# Swapping side chains in a nanobody against a RidA family protein

The target was a RidA family protein: MPEWTENYGGLSRSAAVKKGRMIHLSGQSSVDHTSGETVGGFDIVAQCDKAYANIARIMEESGYRMDDVVNTIEWVAPNGLMEYRKLSEVRRKYFGDRYPSATGVSMHRILGKPEQLIEVTAVAIV

The starting nanobody, numbered sequentially along its chain, was: QVQLQESGGGLVQAGGSLRLSCAASRSIDSLLYMNWYRQPPGMQRELVATITDDDRTDYADSVKGRFTISRDRARNTVYLQMNSLKPEDTGVYYCNAIKFRRGLFGFSPYWGQGTQVTVSS

Co-folded model of the target and the binder:
Amino acid sequence: MPEWTENYGGLSRSAAVKKGRMIHLSGQSSVDHTSGETVGGFDIVAQCDKAYANIARIMEESGYRMDDVVNTIEWVAPNGLMEYRKLSEVRRKYFGDRYPSATGVSMHRILGKPEQLIEVTAVAIV
Amino acid sequence: QVQLQESGGGLVQAGGSLRLSCAASRSIDSLLYMNWYRQPPGMQRELVATITDDDRTDYADSVKGRFTISRDRARNTVYLQMNSLKPEDTGVYYCNAIKFRRGLFGFSPYWGQGTQVTVSS
Repeated sequence: MPEWTENYGGLSRSAAVKKGRMIHLSGQSSVDHTSGETVGGFDIVAQCDKAYANIARIMEESGYRMDDVVNTIEWVAPNGLMEYRKLSEVRRKYFGDRYPSATGVSMHRILGKPEQLIEVTAVAIV
Repeated sequence: QVQLQESGGGLVQAGGSLRLSCAASRSIDSLLYMNWYRQPPGMQRELVATITDDDRTDYADSVKGRFTISRDRARNTVYLQMNSLKPEDTGVYYCNAIKFRRGLFGFSPYWGQGTQVTVSS
């Protein structure tokens, strides 16, 4: 089997896959890739910042830029919904004035720890 | 409509223990999350413990190892066992539940009135 990152808790997925000019990233959470531990506790802003930092790191390690991200989906757990509107500051930090197409989804439960409030999927074109 | 009533707060010396209870007026089986929040004096309310509908739990870093959330489905009650209490645990503790709303979208939060916990040094 191809060697894939263990930091995302799955043996059956990659951090990202490139096919042609498209890069599909696995969902990113607040997991720190070095320690394997989550960051931010119950703070959705901190969790979101780490999720986007993880996306940026994957793009950089692949030789690309966050500017190449064209779509995001923010998957939000019920405990994060009251603070969801605070995430605009995080998006501006990572995308500046040029945002990808995006959707936010409220959902029943993210399959991570109960503390997890957000997970972000992303697609890039390079 | 779900009504939540907290009890068990009070004054306790540092190092002591308290058990908070949150009684629900209706079955808690349809509630996705039951939570304990706290609001320290002059500060914003913060989530300290959560329990999911399948009894998985998580805690704020500041209370891990000291606080335990649990549920008694037969009594429609959620508990917060608080051990090794510190002065910084002082605040109003609120029970919160999140119910799935019928239809395509949305969740309804329900809040109790709060119970005061004061930890003296």

All structures and binding effects described here came from computation, not measurement.

## Step 1: Leu32 and Asn35

Valine in place of the binder's Leu32, together with glutamate in place of Asn35, was predicted to weaken binding greatly. In CDR1, Leu32 had rested against target His108, and Asn35 had hydrogen-bonded to target Asn79. The variant could not be placed reliably on the target, and neither swap could be blamed alone. The starting design remained the reference, the best design so far.

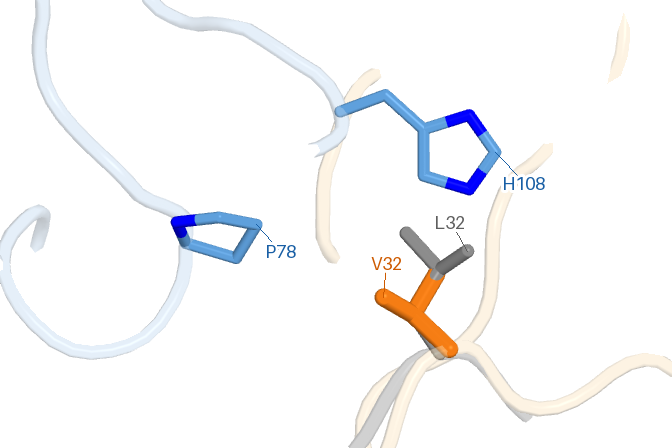
Valine (orange) in place of Leu32 (gray), overlaid on the earlier pose, with target Pro78 and His108 (blue). These views use one predicted model apiece and draw its polar contacts as dashes; only those that persist from model to model count as bonds in the text.

## Step 2: Asn35

With phenylalanine in place of Asn35, the binder was expected to bind far less tightly. Again no reliable binding geometry emerged, but here a single swap was responsible. The space beside target Asn79 probably could not accommodate a large aromatic ring.

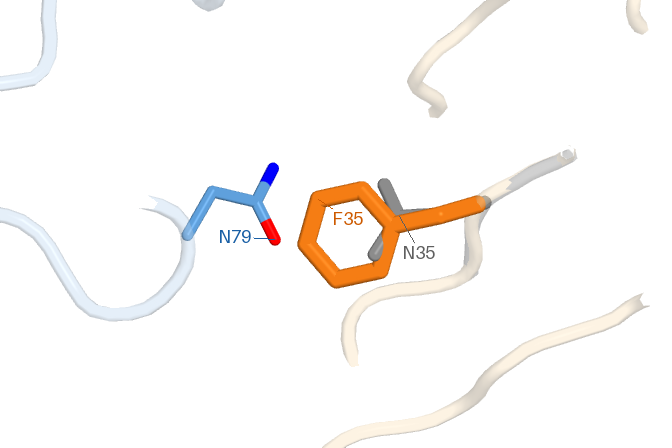
Phenylalanine in place of Asn35, overlaid on the earlier pose, with target Asn79.

## Step 3: Tyr59

Lysine in place of Tyr59 was about neutral for predicted binding. This CDR2 tyrosine had only grazed target Phe42 and Glu115, and lysine grazed just Phe42, so little was at stake. The reference stood.

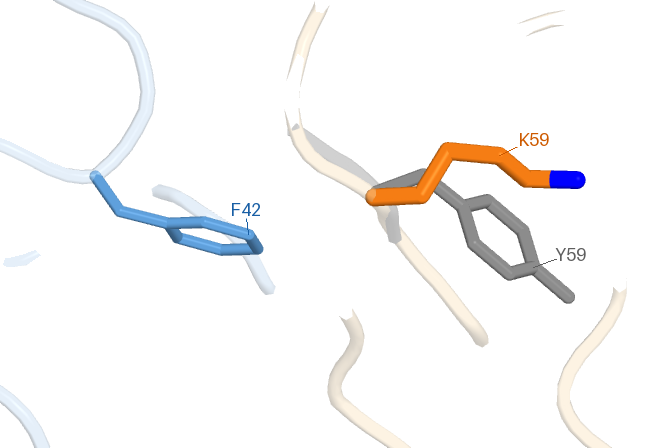
Lysine in place of Tyr59, with target Phe42.

## Step 4: Asp58

Glycine in place of Asp58 yielded a tighter predicted binder. The CDR2 aspartate had lain against target Pro114 and Glu115 and hydrogen-bonded to the latter's backbone, but this brought two negative charges together. Glycine made only faint contact, while Glu115 gained a hydrogen bond to the backbone of binder Tyr59 and a salt bridge to binder Lys64. Relief from repulsion, along with these new bonds, plausibly outweighed the lost contacts. This design became the reference.

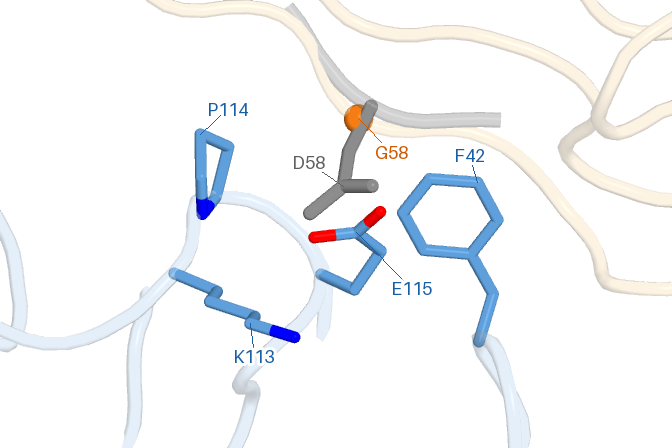
Glycine in place of Asp58, with target Phe42, Lys113, Pro114 and Glu115.

## Step 5: Phe100

Asparagine in place of Phe100 was predicted to leave binding essentially unchanged. The CDR3 phenylalanine had made no lasting target contact, whereas asparagine hydrogen-bonded to target His108. Such a bond can gain little when it merely replaces bonds to water. The swap was not kept.

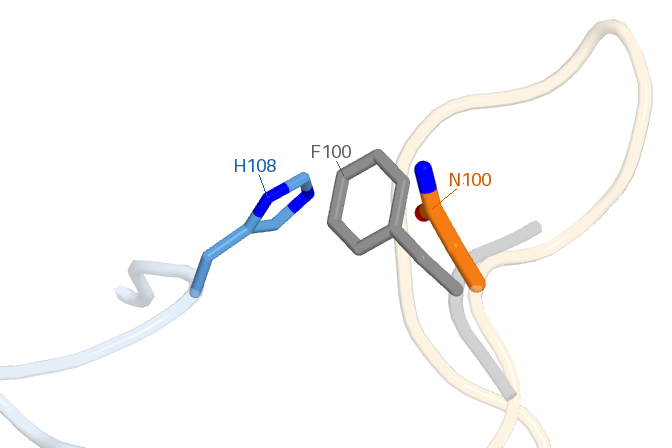
Asparagine in place of Phe100, with target His108.

## Step 6: Asp53

With isoleucine in place of Asp53, the binder was expected to bind less tightly. The CDR2 aspartate had formed a salt bridge with target Arg109, while the nonpolar isoleucine found no stable partner. Losing the charge pair was the likely cost, and Asp53 stayed.

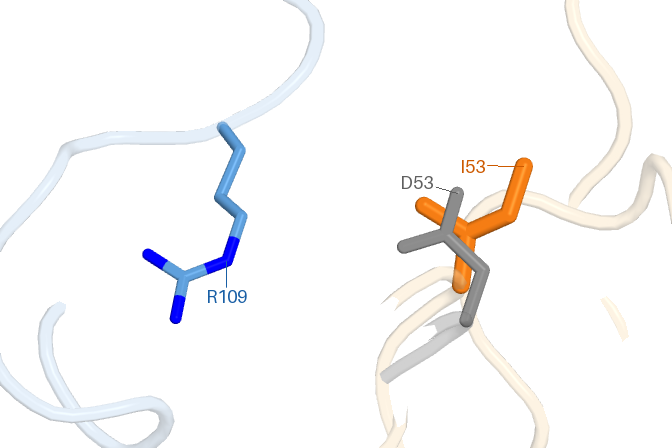
Isoleucine in place of Asp53, with target Arg109.

## Step 7: Thr57

Glutamate in place of Thr57 was roughly neutral for modelled binding. Both residues at this CDR2 position only brushed target Pro114 and Glu115. The added charge presumably stayed far enough from Glu115 to avoid repulsion. The reference was unchanged.

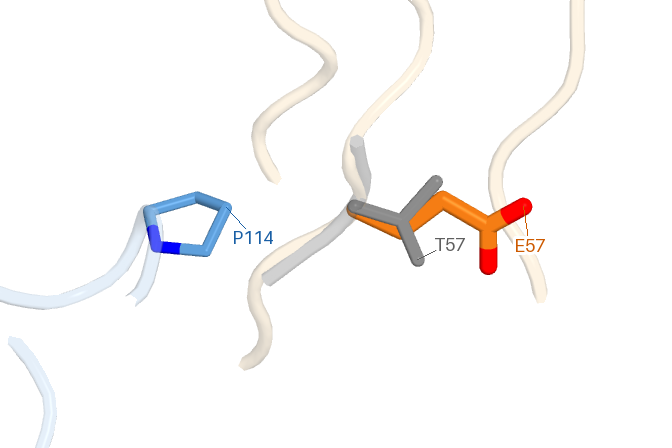
Glutamate in place of Thr57, with target Pro114.

## Step 8: Leu32 and Asn35

Threonine in place of both Leu32 and Asn35 yielded a binder predicted to be about equivalent to the reference. Thr32 kept the contact with target His108 and added Pro78, while Thr35 lost the hydrogen bond to target Asn79. Elsewhere, binder Tyr33 and Asp54 settled against target Arg109, binder Phe100 replaced Phe107 on target Pro78, and binder Ala60 left target Phe42.

Gains may have offset losses. The hydrogen bond at position 35 was dispensable in this pair, suggesting that bulk or charge had caused the earlier trouble there. Neither swap was kept.

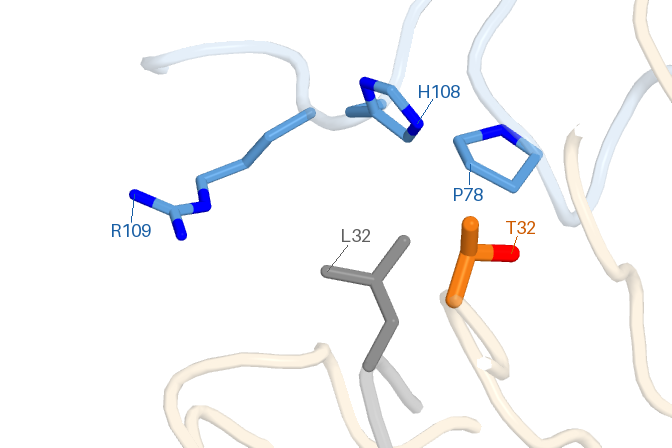
Threonine in place of Leu32, with target Pro78, His108 and Arg109.

## Step 9: Arg56 and Gly58

Glycine in place of Arg56, with serine in place of Gly58, was predicted to weaken binding greatly. Despite lying near the like-charged target Arg109, Arg56 in CDR2 had hydrogen-bonded to the backbone of target Gly112 and leaned on Pro114. Glycine retained only a faint touch on that proline.

Ser58 contacted target Phe42, Pro114 and Glu115, hydrogen-bonding to the last, and binder Thr52 met target Arg109. However, Glu115 lost its links to binder Tyr59 and Lys64. Either swap could have done the damage, and both were dropped.

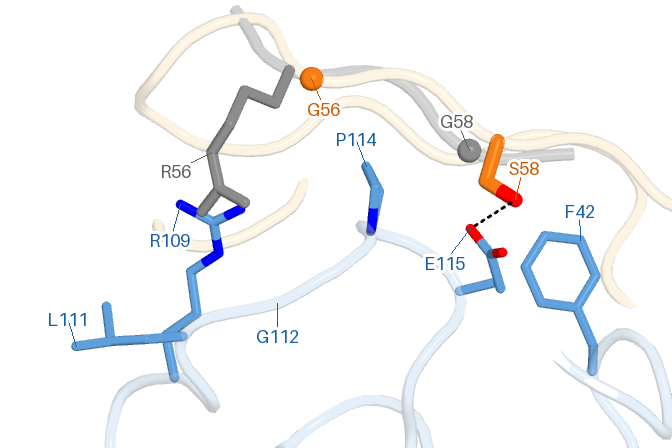
Glycine in place of Arg56 and serine in place of Gly58, with target residues including Gly112, Pro114 and Glu115.

## Step 10: Tyr59 and Phe107

With tryptophan in place of Tyr59 and tyrosine in place of Phe107, the binder was expected to bind about as tightly as the reference. Position 59 kept its backbone hydrogen bond to target Glu115. In CDR3, Phe107 had covered target Pro78 and Leu81. Tyrosine also reached target Ser106, Met107 and His108, hydrogen-bonding to the backbones of the last two and to the histidine side chain.

Binder Tyr33 gained a hydrogen bond to the target His108 backbone, and binder Leu104 met target Leu81 and Met82, but binder Lys64 lost its salt bridge. That loss may have cancelled the gains. The pair was not adopted.

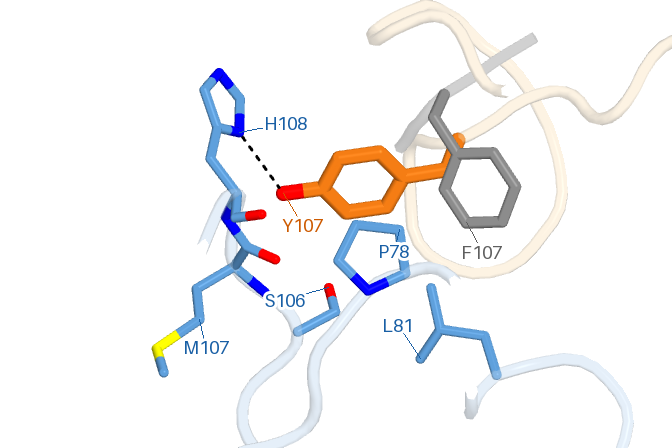
Tyrosine in place of Phe107, with target Pro78, Leu81, Ser106, Met107 and His108.

## Step 11: Pro109

Phenylalanine in place of Pro109 was favorable for predicted binding. The CDR3 proline had made no persistent target contact, whereas the aromatic ring lay against Leu81 and Met82 on a target helix. Shielding these hydrophobic side chains from water probably supplied the gain. This design became the reference.

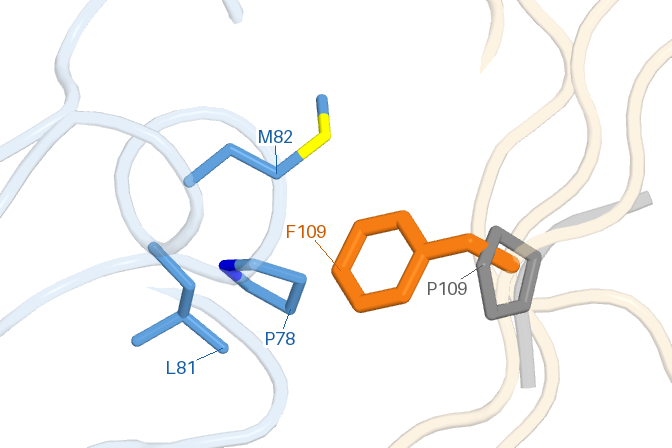
Phenylalanine in place of Pro109, with target Pro78, Leu81 and Met82.

## Step 12: Lys99 and Phe107

Glutamate in place of Lys99, with tyrosine in place of Phe107, yielded a tighter predicted binder. Neither residue at CDR3 position 99 touched the target consistently. Phe107 had rested on target Pro78, Leu81, Met107 and His108. Tyrosine kept most of that packing and added hydrogen bonds to His108 and the Met107 and His108 backbones. Binder Leu104 also gained contact with target Leu81 and Met82, and binder Phe105 with Leu81.

The hydroxyl offered a plausible explanation, but the same tyrosine had belonged to a neutral pair in step 10, and an indirect effect of Glu99 could not be excluded. Both swaps entered the reference.

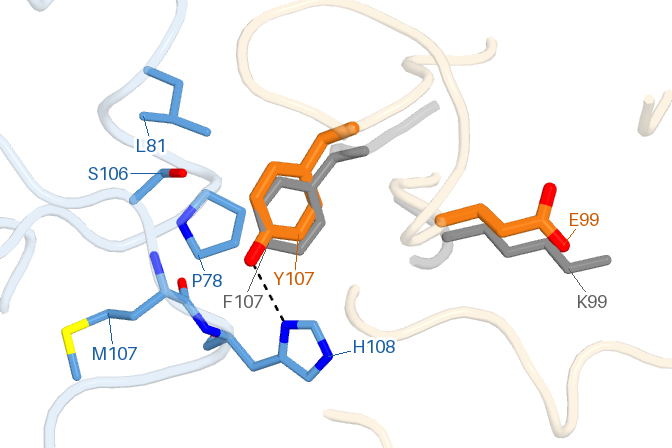
Tyrosine in place of Phe107 and glutamate in place of Lys99, with target Pro78, Leu81, Ser106, Met107 and His108.

## Step 13: Asp53

Glutamate in place of Asp53 was predicted to leave binding about the same. The salt bridge to target Arg109 survived, suggesting that charge mattered more here than side-chain length. Aspartate was retained.

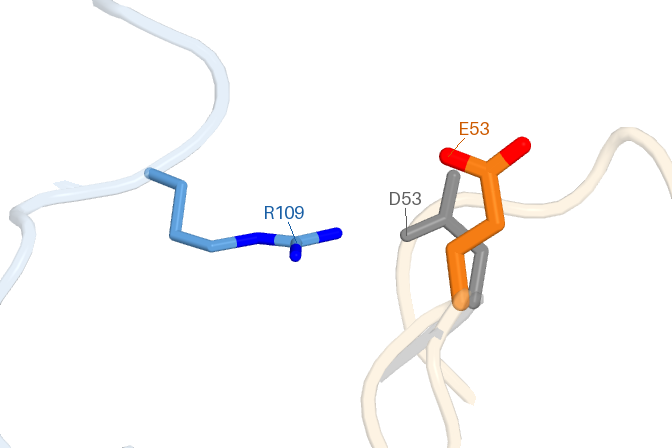
Glutamate in place of Asp53, with target Arg109.

## Step 14: Tyr107

With leucine in place of Tyr107, the binder was expected to bind less tightly. Leucine kept only the contact with target Pro78 and none of tyrosine's hydrogen bonds. Binder Tyr33 also lost its bond to the target His108 backbone, and binder Leu104 left target Leu81 and Met82. Hydrophobicity alone apparently could not replace the ring's reach and its hydroxyl, so Tyr107 stayed.

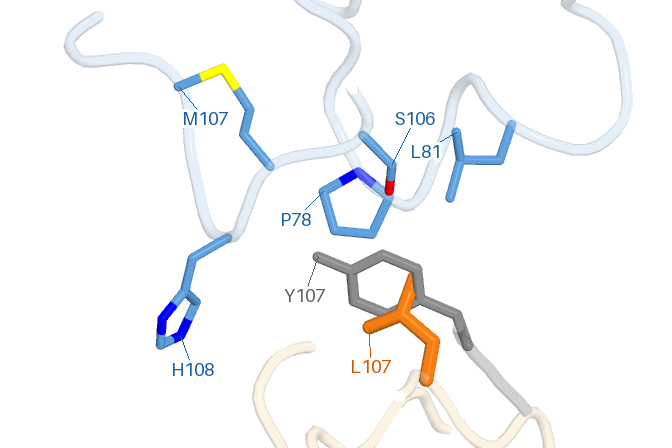
Leucine in place of Tyr107, with target Pro78, Leu81, Ser106, Met107 and His108.

## Step 15: Phe100

Tyrosine in place of Phe100 was about neutral for computed binding. In this reference Phe100 lay against target His108, and tyrosine did likewise, its hydroxyl adding no bond to the target. The swap was not kept.

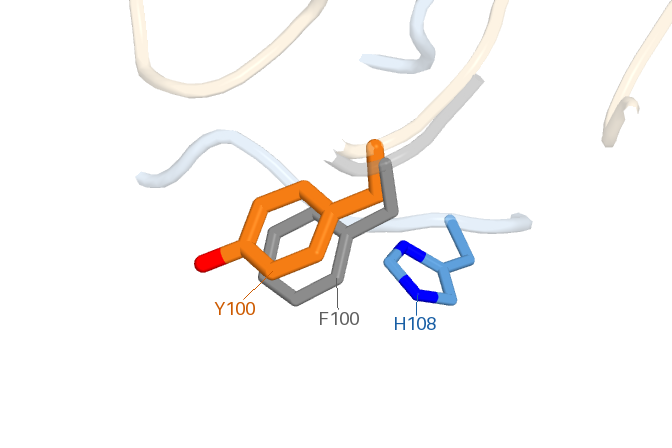
Tyrosine in place of Phe100, with target His108.

## Step 16: Asp54

Serine in place of Asp54 yielded a binder predicted to roughly match the reference. This CDR2 position's salt bridge with target Arg109 gave way to a glancing contact. Binder Asp53 may have been partner enough for that arginine. The reference stood.

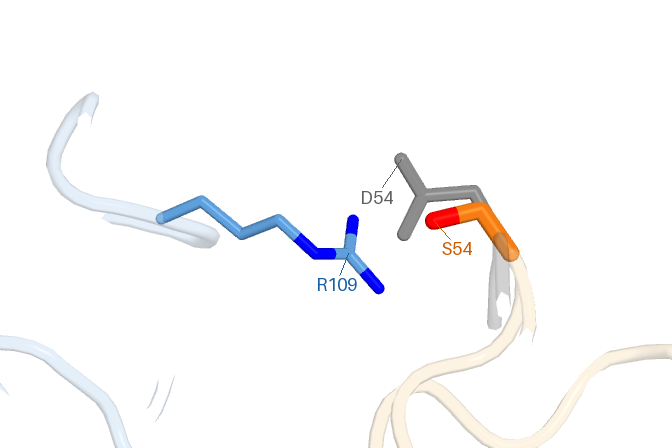
Serine in place of Asp54, with target Arg109.

## What the predictions favored

The best design came from step 12 and carried Gly58, Glu99, Tyr107 and Phe109. It was predicted to bind far better than the starting nanobody.

Its sequence was: QVQLQESGGGLVQAGGSLRLSCAASRSIDSLLYMNWYRQPPGMQRELVATITDDDRTGYADSVKGRFTISRDRARNTVYLQMNSLKPEDTGVYYCNAIEFRRGLFGYSFYWGQGTQVTVSS

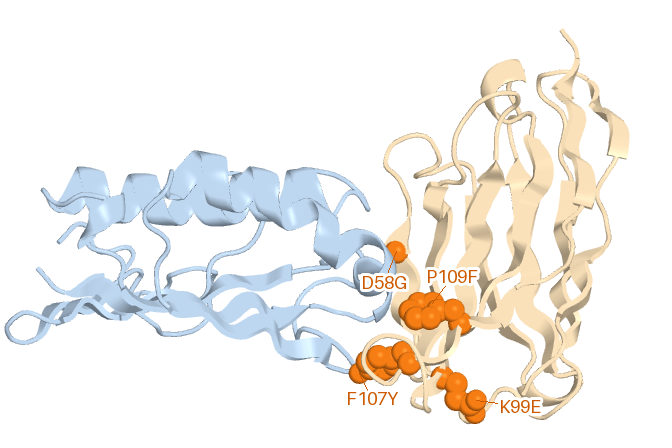
The final complex, with the target pale blue, the binder pale orange and side chains that differ from the start as orange spheres.

In CDR3, the predictions favored aromatic residues: phenylalanine at 109 against target Leu81 and Met82, and tyrosine rather than leucine at 107, spanning from target Pro78 to His108. Glu99 accompanied that tyrosine, with its own contribution unresolved.

In CDR2, they favored an acidic residue at 53 for target Arg109, and glycine at 58, with binder Tyr59 and Lys64 engaging target Glu115. Arg56 appeared worth keeping against target Gly112 and Pro114, though it was never changed alone. Binder positions 54, 57, 59 and 100 tolerated the swaps tried.

In CDR1, they favored a small polar residue at 35, facing target Asn79. The binder changes they argued against were bulk at 35, aspartate at 58, loss of the charge at 53, and giving up Arg56 and Gly58 together.